The target is a bacterial cupin domain-containing protein with this sequence: MTKPPTIDQLVDHLQLEAHPEGGFFKETWRSELTLPSSALPGHPGLRNAGTSIIYLLPAGEVSALHRVRSDELWLHQLGDPLRLELCADSDGEFEERLVGPPPQGQLQALVPAGWWQTATPTEGPAGYSLVGCLVVPGFDFEDFEMLPAADHRNNS

The starting design is a helical minibinder of 64 residues: MSEEEKKEFIERMKKYAEENGDDGKEIMEKFNKIFLPTILANAKSVEEAMERFESMFHYLKRER

Folding the sequences together gives this model.
Amino acid sequence: MTKPPTIDQLVDHLQLEAHPEGGFFKETWRSELTLPSSALPGHPGLRNAGTSIIYLLPAGEVSALHRVRSDELWLHQLGDPLRLELCADSDGEFEERLVGPPPQGQLQALVPAGWWQTATPTEGPAGYSLVGCLVVPGFDFEDFEMLPAADHRNNS
Amino acid sequence: MSEEEKKEFIERMKKYAEENGDDGKEIMEKFNKIFLPTILANAKSVEEAMERFESMFHYLKRER
């Protein structure tokens, strides 16, 4: 049985970079198929059909509260289960998904377009969560909104 | 970060963006609106804040 890779090994192997929301990421795919804005009434312009990243979240770090205009699918890859929280409103009652191996977790979780999301790794032997994040239609900076975690958490 | 560290980070961001010419100003406007408040609230050091800024600055340039 082999040990899980360390954070440093993953960052080097996957060429991950710091993400402003927390953790480390690398865009692994951006579809060359594009959709015109006429096909995307919820988006302000043309988008790639989809994008994906690989996302590493070390223990003690947080994926800060954010939303995108597209659906986002979180896909467990490696490490400890990830606690994903989501809500249609930034100050509402957040739902929880445990993204991780069965039977304790679910291998994938959908955040509907426009919903607020935040995540933390659970405690475990790896000391991190590694996930894929698929965004459909593809990620564009114009669609991204982020809030300081203190503002929404202090209201609960 | 302390208020002094926040000021240091902001000055280093500005210098980094100025070195990038015309594209740096547009990128900085987007960055300040979307990411800056969270980085100022959550980053533990100037170096951590700069890492988050520089990686996103490069990502935003690539999309252009």
């Amino acid at each position: 049985m082999t040990k899980p890779p360390t954070i440093d090994q993953l960052v080097d192997h996957l060429q991950l970079e710091a993400h402003p929301e927390g953790g480390f990421f690398k865009e692994t795919w951006r579809s060359e198929l594009t959709l015109p804005s006429s096909a995307l009434p919820g988006h302000p312009g043309l988008r790639n059909a989809g994008t994906s990243i690989i996302y590493l979240l070390p223990a003690g770090e947080v994926s800060a509260l954010h939303r995108v205009r597209s659906d986002e699918l979180w896909l467990h890859q490696l490490g400890d289960p990830l606690r994903l929280e989501l809500c249609a409103d930034s100050d509402g009652e957040f739902e929880e998904r445990l993204v991780g191996p069965p039977p304790q977790g679910q291998l994938q979780a959908l955040v509907p377009a426009g919903w607020w999301q935040t995540a933390t790794p659970t405690e475990g032997p790896a000391g991190y969560s590694l996930v894929g994040c698929l965004v459909v239609p593809g990620f564009d900076f114009e669609d991204f909104e982020m809030l300081p975690a203190a503002d929404h958490r202090n209201n609960s | 970060m302390s208020e002094e560290e926040k000021k240091e980070f902001i000055e280093r961001m500005k210098k980094y963006a100025e070195e990038n010419g015309d594209d740096g100003k547009e990128i900085m406007e987007k960055f300040n609106k979307i990411f800056l408040p969270t980085i100022l609230a959550n980053a533990k050091s100037v170096e951590e804040a700069m890492e988050r800024f520089e990686s996103m600055f490069h990502y935003l340039k690539r999309e252009r």

The site on the target brings together two stretches of chain. One runs from Glu17 to Arg30, with Pro20 in a loop and Phe25 and Glu27 on a strand. The other includes Phe139, Asp140, Phe141, Phe144 and Met146, so the surface mixes greasy side chains with charged ones.

All structures and effects described here come from computation, not from experiment. Each candidate makes one or more swaps in the parent, meaning the best binder so far. The starting design cannot be placed reliably on the target, so its contacts are unknown.

## Candidate 1: Thr38Tyr, Glu51Ala, Glu63Asn

What consequence do Thr38Tyr in the binder's second helix and Glu51Ala and Glu63Asn in its third have for binding?

Result: Essentially none; predicted binding is about the same. The binder's position is still uncertain, and the starting design remains the parent.

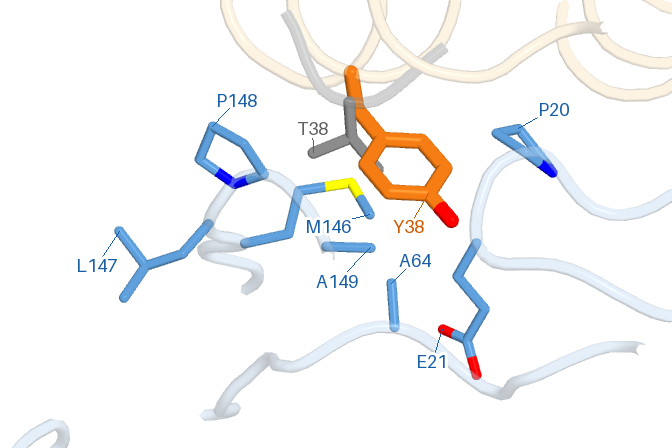
Thr38Tyr near target Pro20, Glu21 and Met146, with the old side chain in gray, the new one in orange and target residues in blue. Throughout, dashed lines are the polar contacts of just the one model drawn; the text goes by what most predictions agree on, which may be fewer bonds.

## Candidate 2: Phe35Ile

True or false: relative to the parent, Phe35Ile in helix 2 would favor binding.

Result: False; it is predicted to disfavor binding. There are no trustworthy contacts to inspect, but a smaller, branched side chain may cover less surface than the ring.

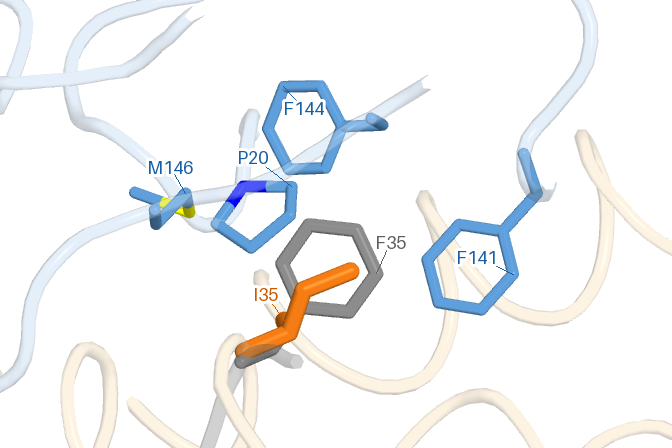
Phe35Ile with target Pro20, Phe141, Phe144 and Met146.

## Candidate 3: Met56Leu, Leu60Tyr

Can I order Met56Leu and Leu60Tyr, both in helix 3, without worrying about losing binding?

Result: Yes, predicted binding should hold roughly steady. The complex stays unresolved, and neither swap is kept.

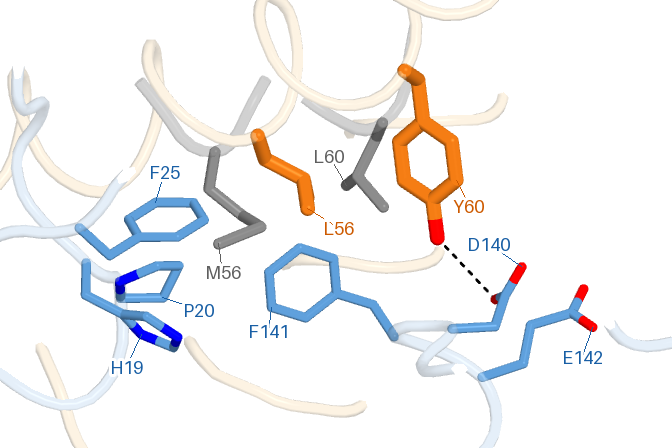
Met56Leu and Leu60Tyr with target His19, Pro20, Phe25 and Phe141.

## Candidate 4: Glu63Asp

What happens to binding when Glu63Asp shortens an acidic side chain at the end of helix 3?

Result: Very little changes in the prediction. Asp63 forms a salt bridge with target Arg30, but glutamate carries the same charge, which may be why nothing is gained. The parent stays.

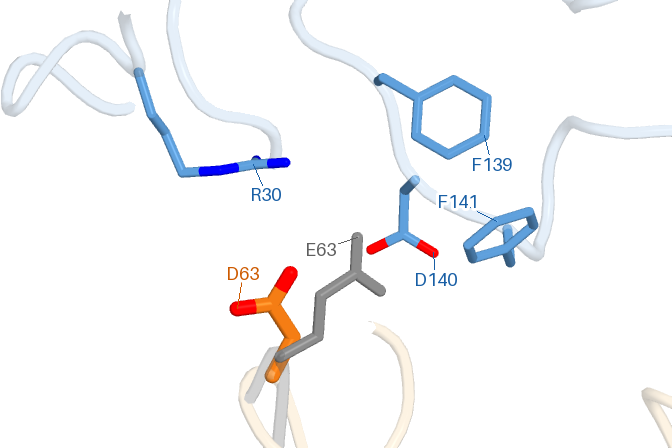
Glu63Asp with target Arg30, Phe139 and Asp140.

## Candidate 5: Phe35Met

True or false: Phe35Met, which trades a ring in helix 2 for a flexible hydrophobic chain, would favor binding.

Result: False; modelled binding is weaker. No dependable binding mode emerges, though this result and the isoleucine one suggest that being greasy is not enough here.

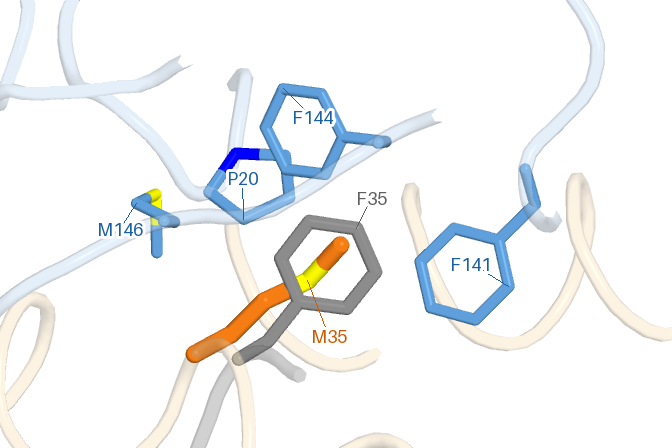
Phe35Met beside target Pro20, Phe141, Phe144 and Met146.

## Candidate 6: Leu60Phe

Can I order Leu60Phe, adding a ring to helix 3, without losing binding?

Result: Yes, binding is expected to stay about level. The model still cannot settle where the binder sits, and the swap is set aside.

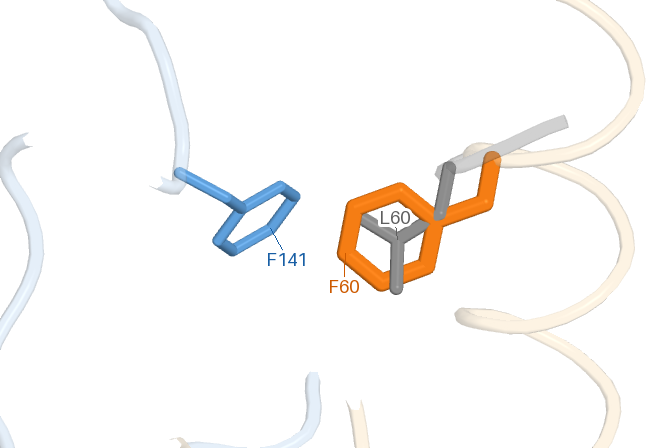
Leu60Phe beside target Phe141.

## Candidate 7: Ser55Gly

What consequence does Ser55Gly, which removes a small polar side chain from helix 3, have for binding?

Result: Predicted binding becomes stronger, and this candidate is the new parent. The binder now has a defined position, with Gly55 just brushing target Glu17, Ala18 and Phe25. Glycine usually costs a helix some stability, so the likely benefit is space: without the serine side chain, the helix can lie closer to the target.

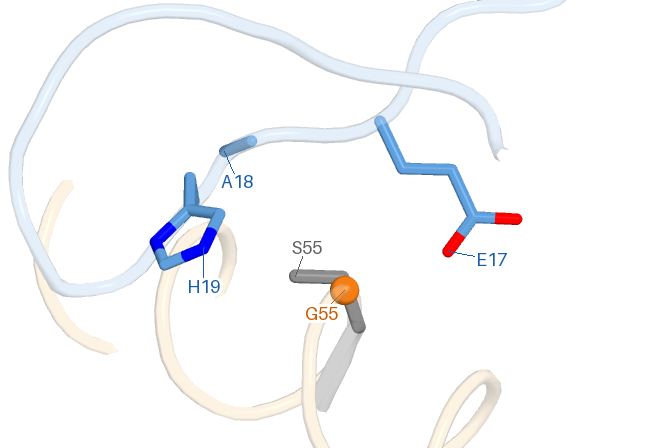
Ser55Gly with target Glu17, Ala18 and His19.

## Candidate 8: Phe35Tyr, Arg52Leu

In this parent, binder Phe35 nestles among target Pro20, Phe141, Phe144 and Met146. Binder Arg52, in helix 3, lies against target His19 and Pro20 and hydrogen-bonds to the Pro20 backbone. True or false: Phe35Tyr with Arg52Leu would favor binding.

Result: False; predicted binding is far weaker, and the binder loses its defined position. Tyrosine may push a hydroxyl into a greasy patch, and leucine's side chain cannot make arginine's hydrogen bond. Either or both could be responsible.

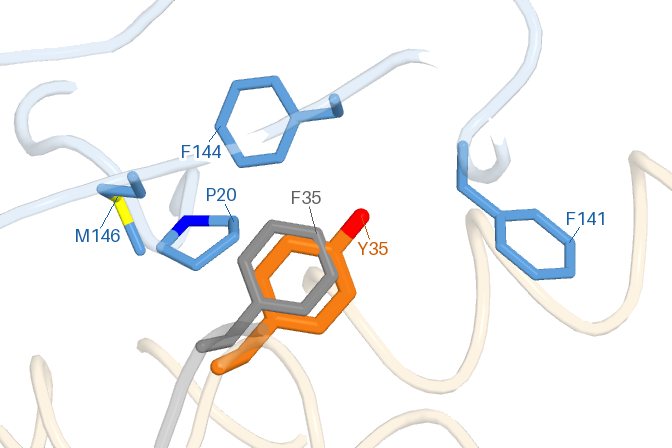
Phe35Tyr with target Pro20, Phe141, Phe144 and Met146.

## Candidate 9: Phe31Tyr, Arg52Ala

Binder Phe31, in helix 2, only grazes target Pro20 and Phe141, while binder Arg52 holds the Pro20 backbone. Can I order Phe31Tyr and Arg52Ala without worry?

Result: No, computed binding drops sharply, leaving no reliable placement. Arg52 is missing from both this candidate and the previous one, which makes its loss a natural suspect, although neither tests it alone.

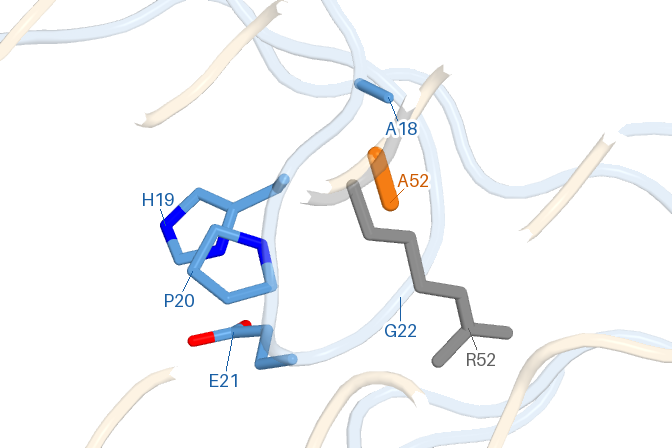
Arg52Ala with target His19, Pro20 and Glu21.

## Candidate 10: Thr38Leu, Glu63Gln

Binder Thr38 rests on target Met146 and hydrogen-bonds to the backbone of target Leu147. Binder Glu63 forms a salt bridge with target Arg30 but sits near the target's similarly charged Asp140. What do Thr38Leu and Glu63Gln do to binding?

Result: Binding becomes weaker in the model. Leu38 contacts target Glu21, Ala64 and Met146, and Gln63 only skims target Glu27 and Arg30. The extra packing apparently fails to repay a lost hydrogen bond and salt bridge.

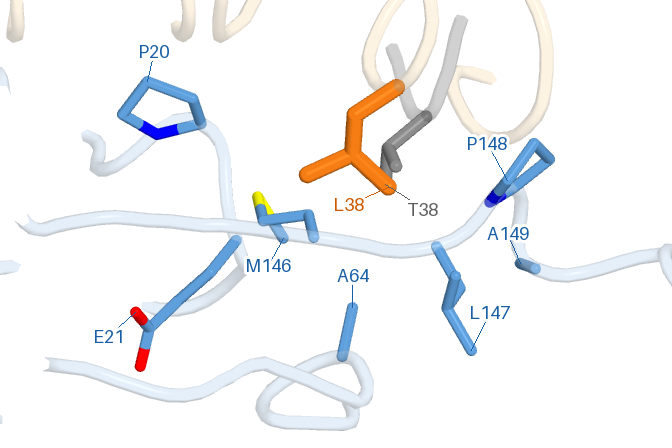
Thr38Leu with target Glu21, Ala64, Met146 and Leu147.

## Candidate 11: Thr38Asn

True or false: Thr38Asn, which keeps a polar side chain where threonine meets target Met146 and Leu147, would favor binding.

Result: False; it is predicted to disfavor binding. Asn38 still touches target Met146 but makes no hydrogen bond to the Leu147 backbone. Threonine's shape and the placement of its hydroxyl probably matter more than polarity alone.

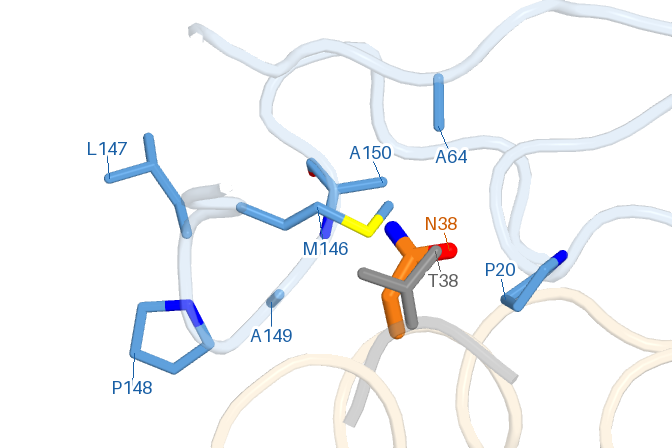
Thr38Asn with target Met146, Leu147 and Pro148.

## Candidate 12: Ile34Asn

Binder Ile34, in helix 2, leans on target Phe141 and Phe144. Can I order Ile34Asn without losing binding?

Result: No, binding is predicted to drop. Asn34 keeps the contact with target Phe141 and loses Phe144. A polar amide is likely a poor substitute for hydrocarbon against these rings.

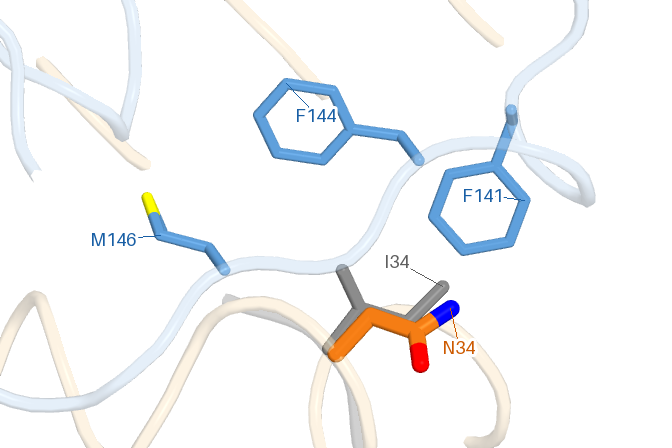
Ile34Asn with target Phe141, Phe144 and Met146.

## Candidate 13: Ile39Val, Glu63His

Binder Ile39, in helix 2, contacts target Pro20, and binder Glu63 lies near both Arg30 and Asp140 of the target. What consequence do Ile39Val and Glu63His have?

Result: Predicted binding becomes much stronger, and both swaps pass into the new parent. Val39 still meets target Pro20, while His63 hydrogen-bonds to target Glu27 and rests against Arg30. The new bond and relief from repulsion by Asp140 plausibly outweigh the lost salt bridge, though valine may contribute too. The gain comes despite binder Glu48 now sitting near another acid, target Glu61.

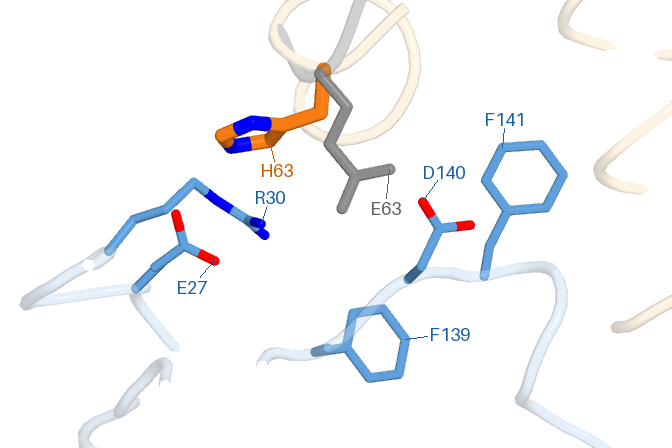
Glu63His with target Glu27, Arg30 and Asp140.

## Candidate 14: Thr38Tyr

Binder Thr38 now touches target Met146 and Pro148 and retains its bond to the Leu147 backbone. True or false: Thr38Tyr alone would favor binding.

Result: False; it strongly disfavors binding in the model. Tyr38 reaches target Glu21, Ala64 and Met146 but gives up the hydrogen bond and the Pro148 contact, suggesting that the ring fits poorly. Candidate 1 may have hidden this cost because its parent had no well-defined interface to lose.

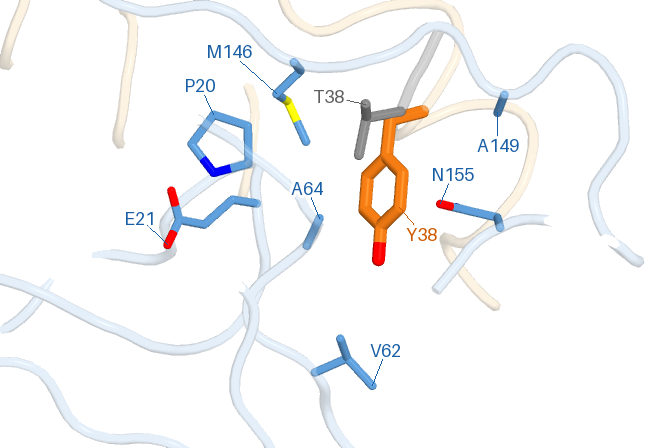
Thr38Tyr with target Glu21, Ala64 and Met146.

## Candidate 15: Val39Leu, Lys44Gln, Glu51Phe

Binder Val39 sits against target Pro20. The binder's loop residue Lys44 grazes target Gly60, and its Glu51 grazes target Ala18. Can I safely order Val39Leu, Lys44Gln and Glu51Phe?

Result: No, predicted binding falls steeply, and the binder can no longer be placed with confidence. Added bulk at binder position 39 or 51 might crowd the interface, but there are no contacts to confirm it.

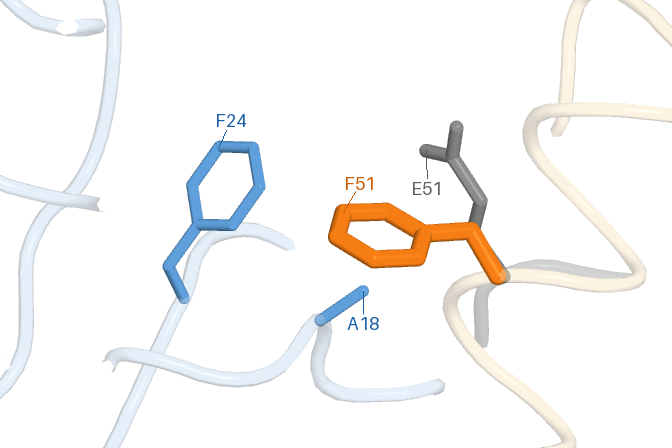
Glu51Phe with target Ala18 and Phe24.

## Candidate 16: Lys30Arg, Ala41Leu, Arg52Trp

In helix 2, binder Lys30 lies along target Phe141, and binder Ala41 just reaches target Pro148. Binder Arg52 still grips target His19 and Pro20. What follows from Lys30Arg, Ala41Leu and Arg52Trp?

Result: Computed binding becomes far weaker, with no clear binding mode. This again fits a role for Arg52 and its backbone hydrogen bond, although the other swaps could share the blame.

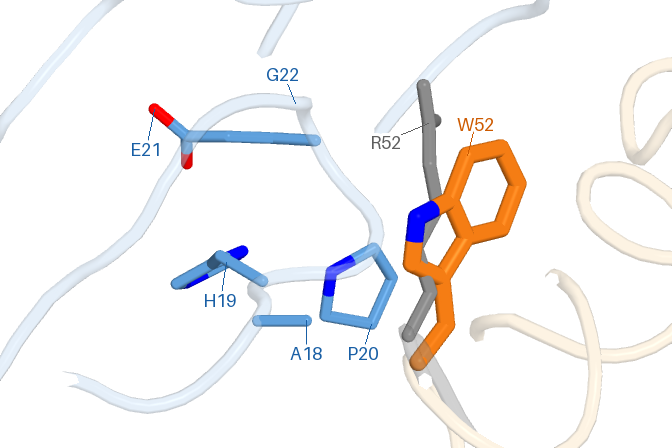
Arg52Trp with target His19, Pro20 and Glu21.

## Candidate 17: Glu51Ala, Met56Phe, Leu60Glu

Along the binder's third helix, Glu51 brushes target Ala18, Met56 contacts target His19, Pro20 and Phe25, and Leu60 rests on target Phe141. True or false: Glu51Ala, Met56Phe and Leu60Glu would favor binding.

Result: True; predicted binding improves, and this becomes the parent. Phe56 spans target Pro20 and Phe141, while Ala51 and Glu60 make only glancing contact with target Ala18 and Phe141, respectively.

The effects spread. Binder Lys30 gains a salt bridge to target Asp140, and binder Tyr59 now meets target Phe141. Meanwhile, binder Phe31 and Val39 lose their packing against target Pro20, as does binder Thr38 against target Pro148. The new ring may draw the binder toward Phe141, but no single swap can take the credit.

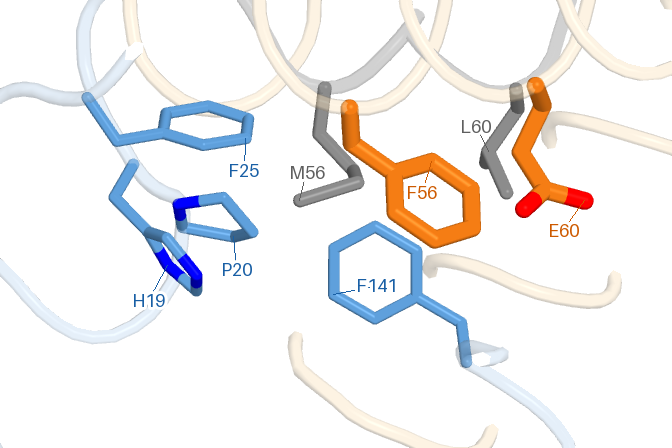
Met56Phe and Leu60Glu with target His19, Pro20, Phe25 and Phe141.

## Candidate 18: Phe35Arg, Glu60His

Binder Phe35 remains among target Pro20, Phe141, Phe144 and Met146, and binder Glu60 skims target Phe141. Can I order Phe35Arg and Glu60His without worrying about losing binding?

Result: No, binding is expected to drop a long way, and the binder's placement becomes uncertain. Putting a charge into the hydrophobic patch is the likelier cause, given that milder swaps of Phe35 also hurt, but the histidine is not tested separately.

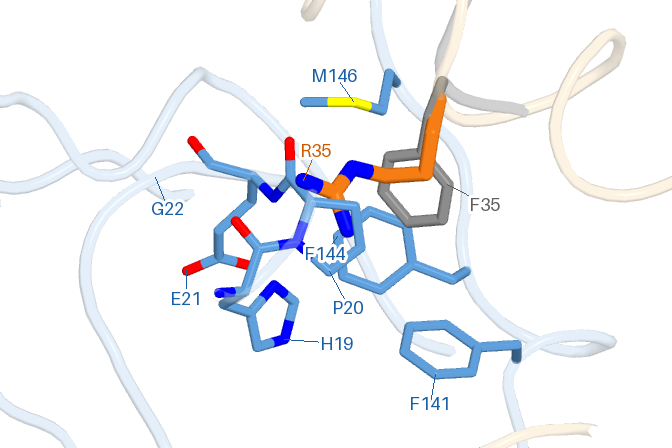
Phe35Arg, laid onto the parent's pose, with target Pro20, Phe141, Phe144 and Met146.

## What this target wants

The best design overall is candidate 17: MSEEEKKEFIERMKKYAEENGDDGKEIMEKFNKIFLPTVLANAKSVEEAMARFEGFFHYEKRHR

It carries Ile39Val, Glu51Ala, Ser55Gly, Met56Phe, Leu60Glu and Glu63His. Its predicted binding is far better than the starting design's, and its interface is modelled with confidence.

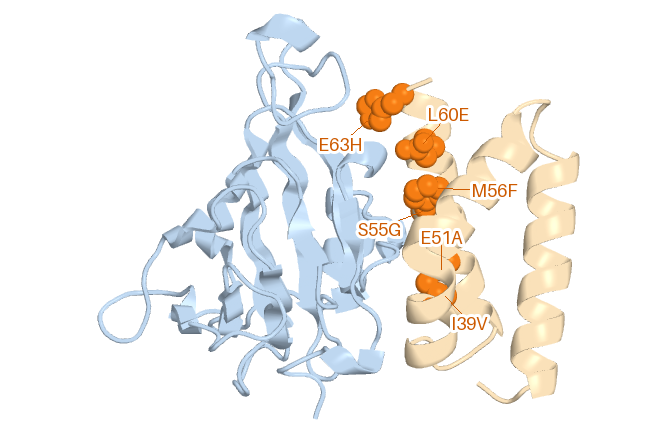
The final complex, with the target in pale blue, the binder in pale orange and side chains that differ from the start as orange spheres.

The predictions favor a hydrophobic center covering target Pro20, Phe141, Phe144 and Met146, supplied by binder Ile34, Phe35 and Phe56. Single swaps support isoleucine at 34 and phenylalanine at 35, whereas Phe56 is supported only as part of a group. Nearby, small residues are preferred: glycine at binder position 55, and threonine at 38 against target Met146.

Around that center, the favored side chains combine packing with polar bonds. Binder Arg52 bonds to the backbone of target Pro20, and binder Lys30 pairs with target Asp140. Binder His63 bonds to target Glu27 while lying against Arg30. Two binder residues that are never varied also take part: His58 bonds to target Glu17, and Tyr59 bonds to target Glu27 and Arg30 amid the target's Phe25, Phe139 and Phe141.

On the binder, the predictions argue against a polar residue at 34, replacing the plain aromatic ring at 35, and side chains larger than threonine at 38. They also favor leaving Arg52 alone, since every candidate without it fares far worse, though always alongside other swaps.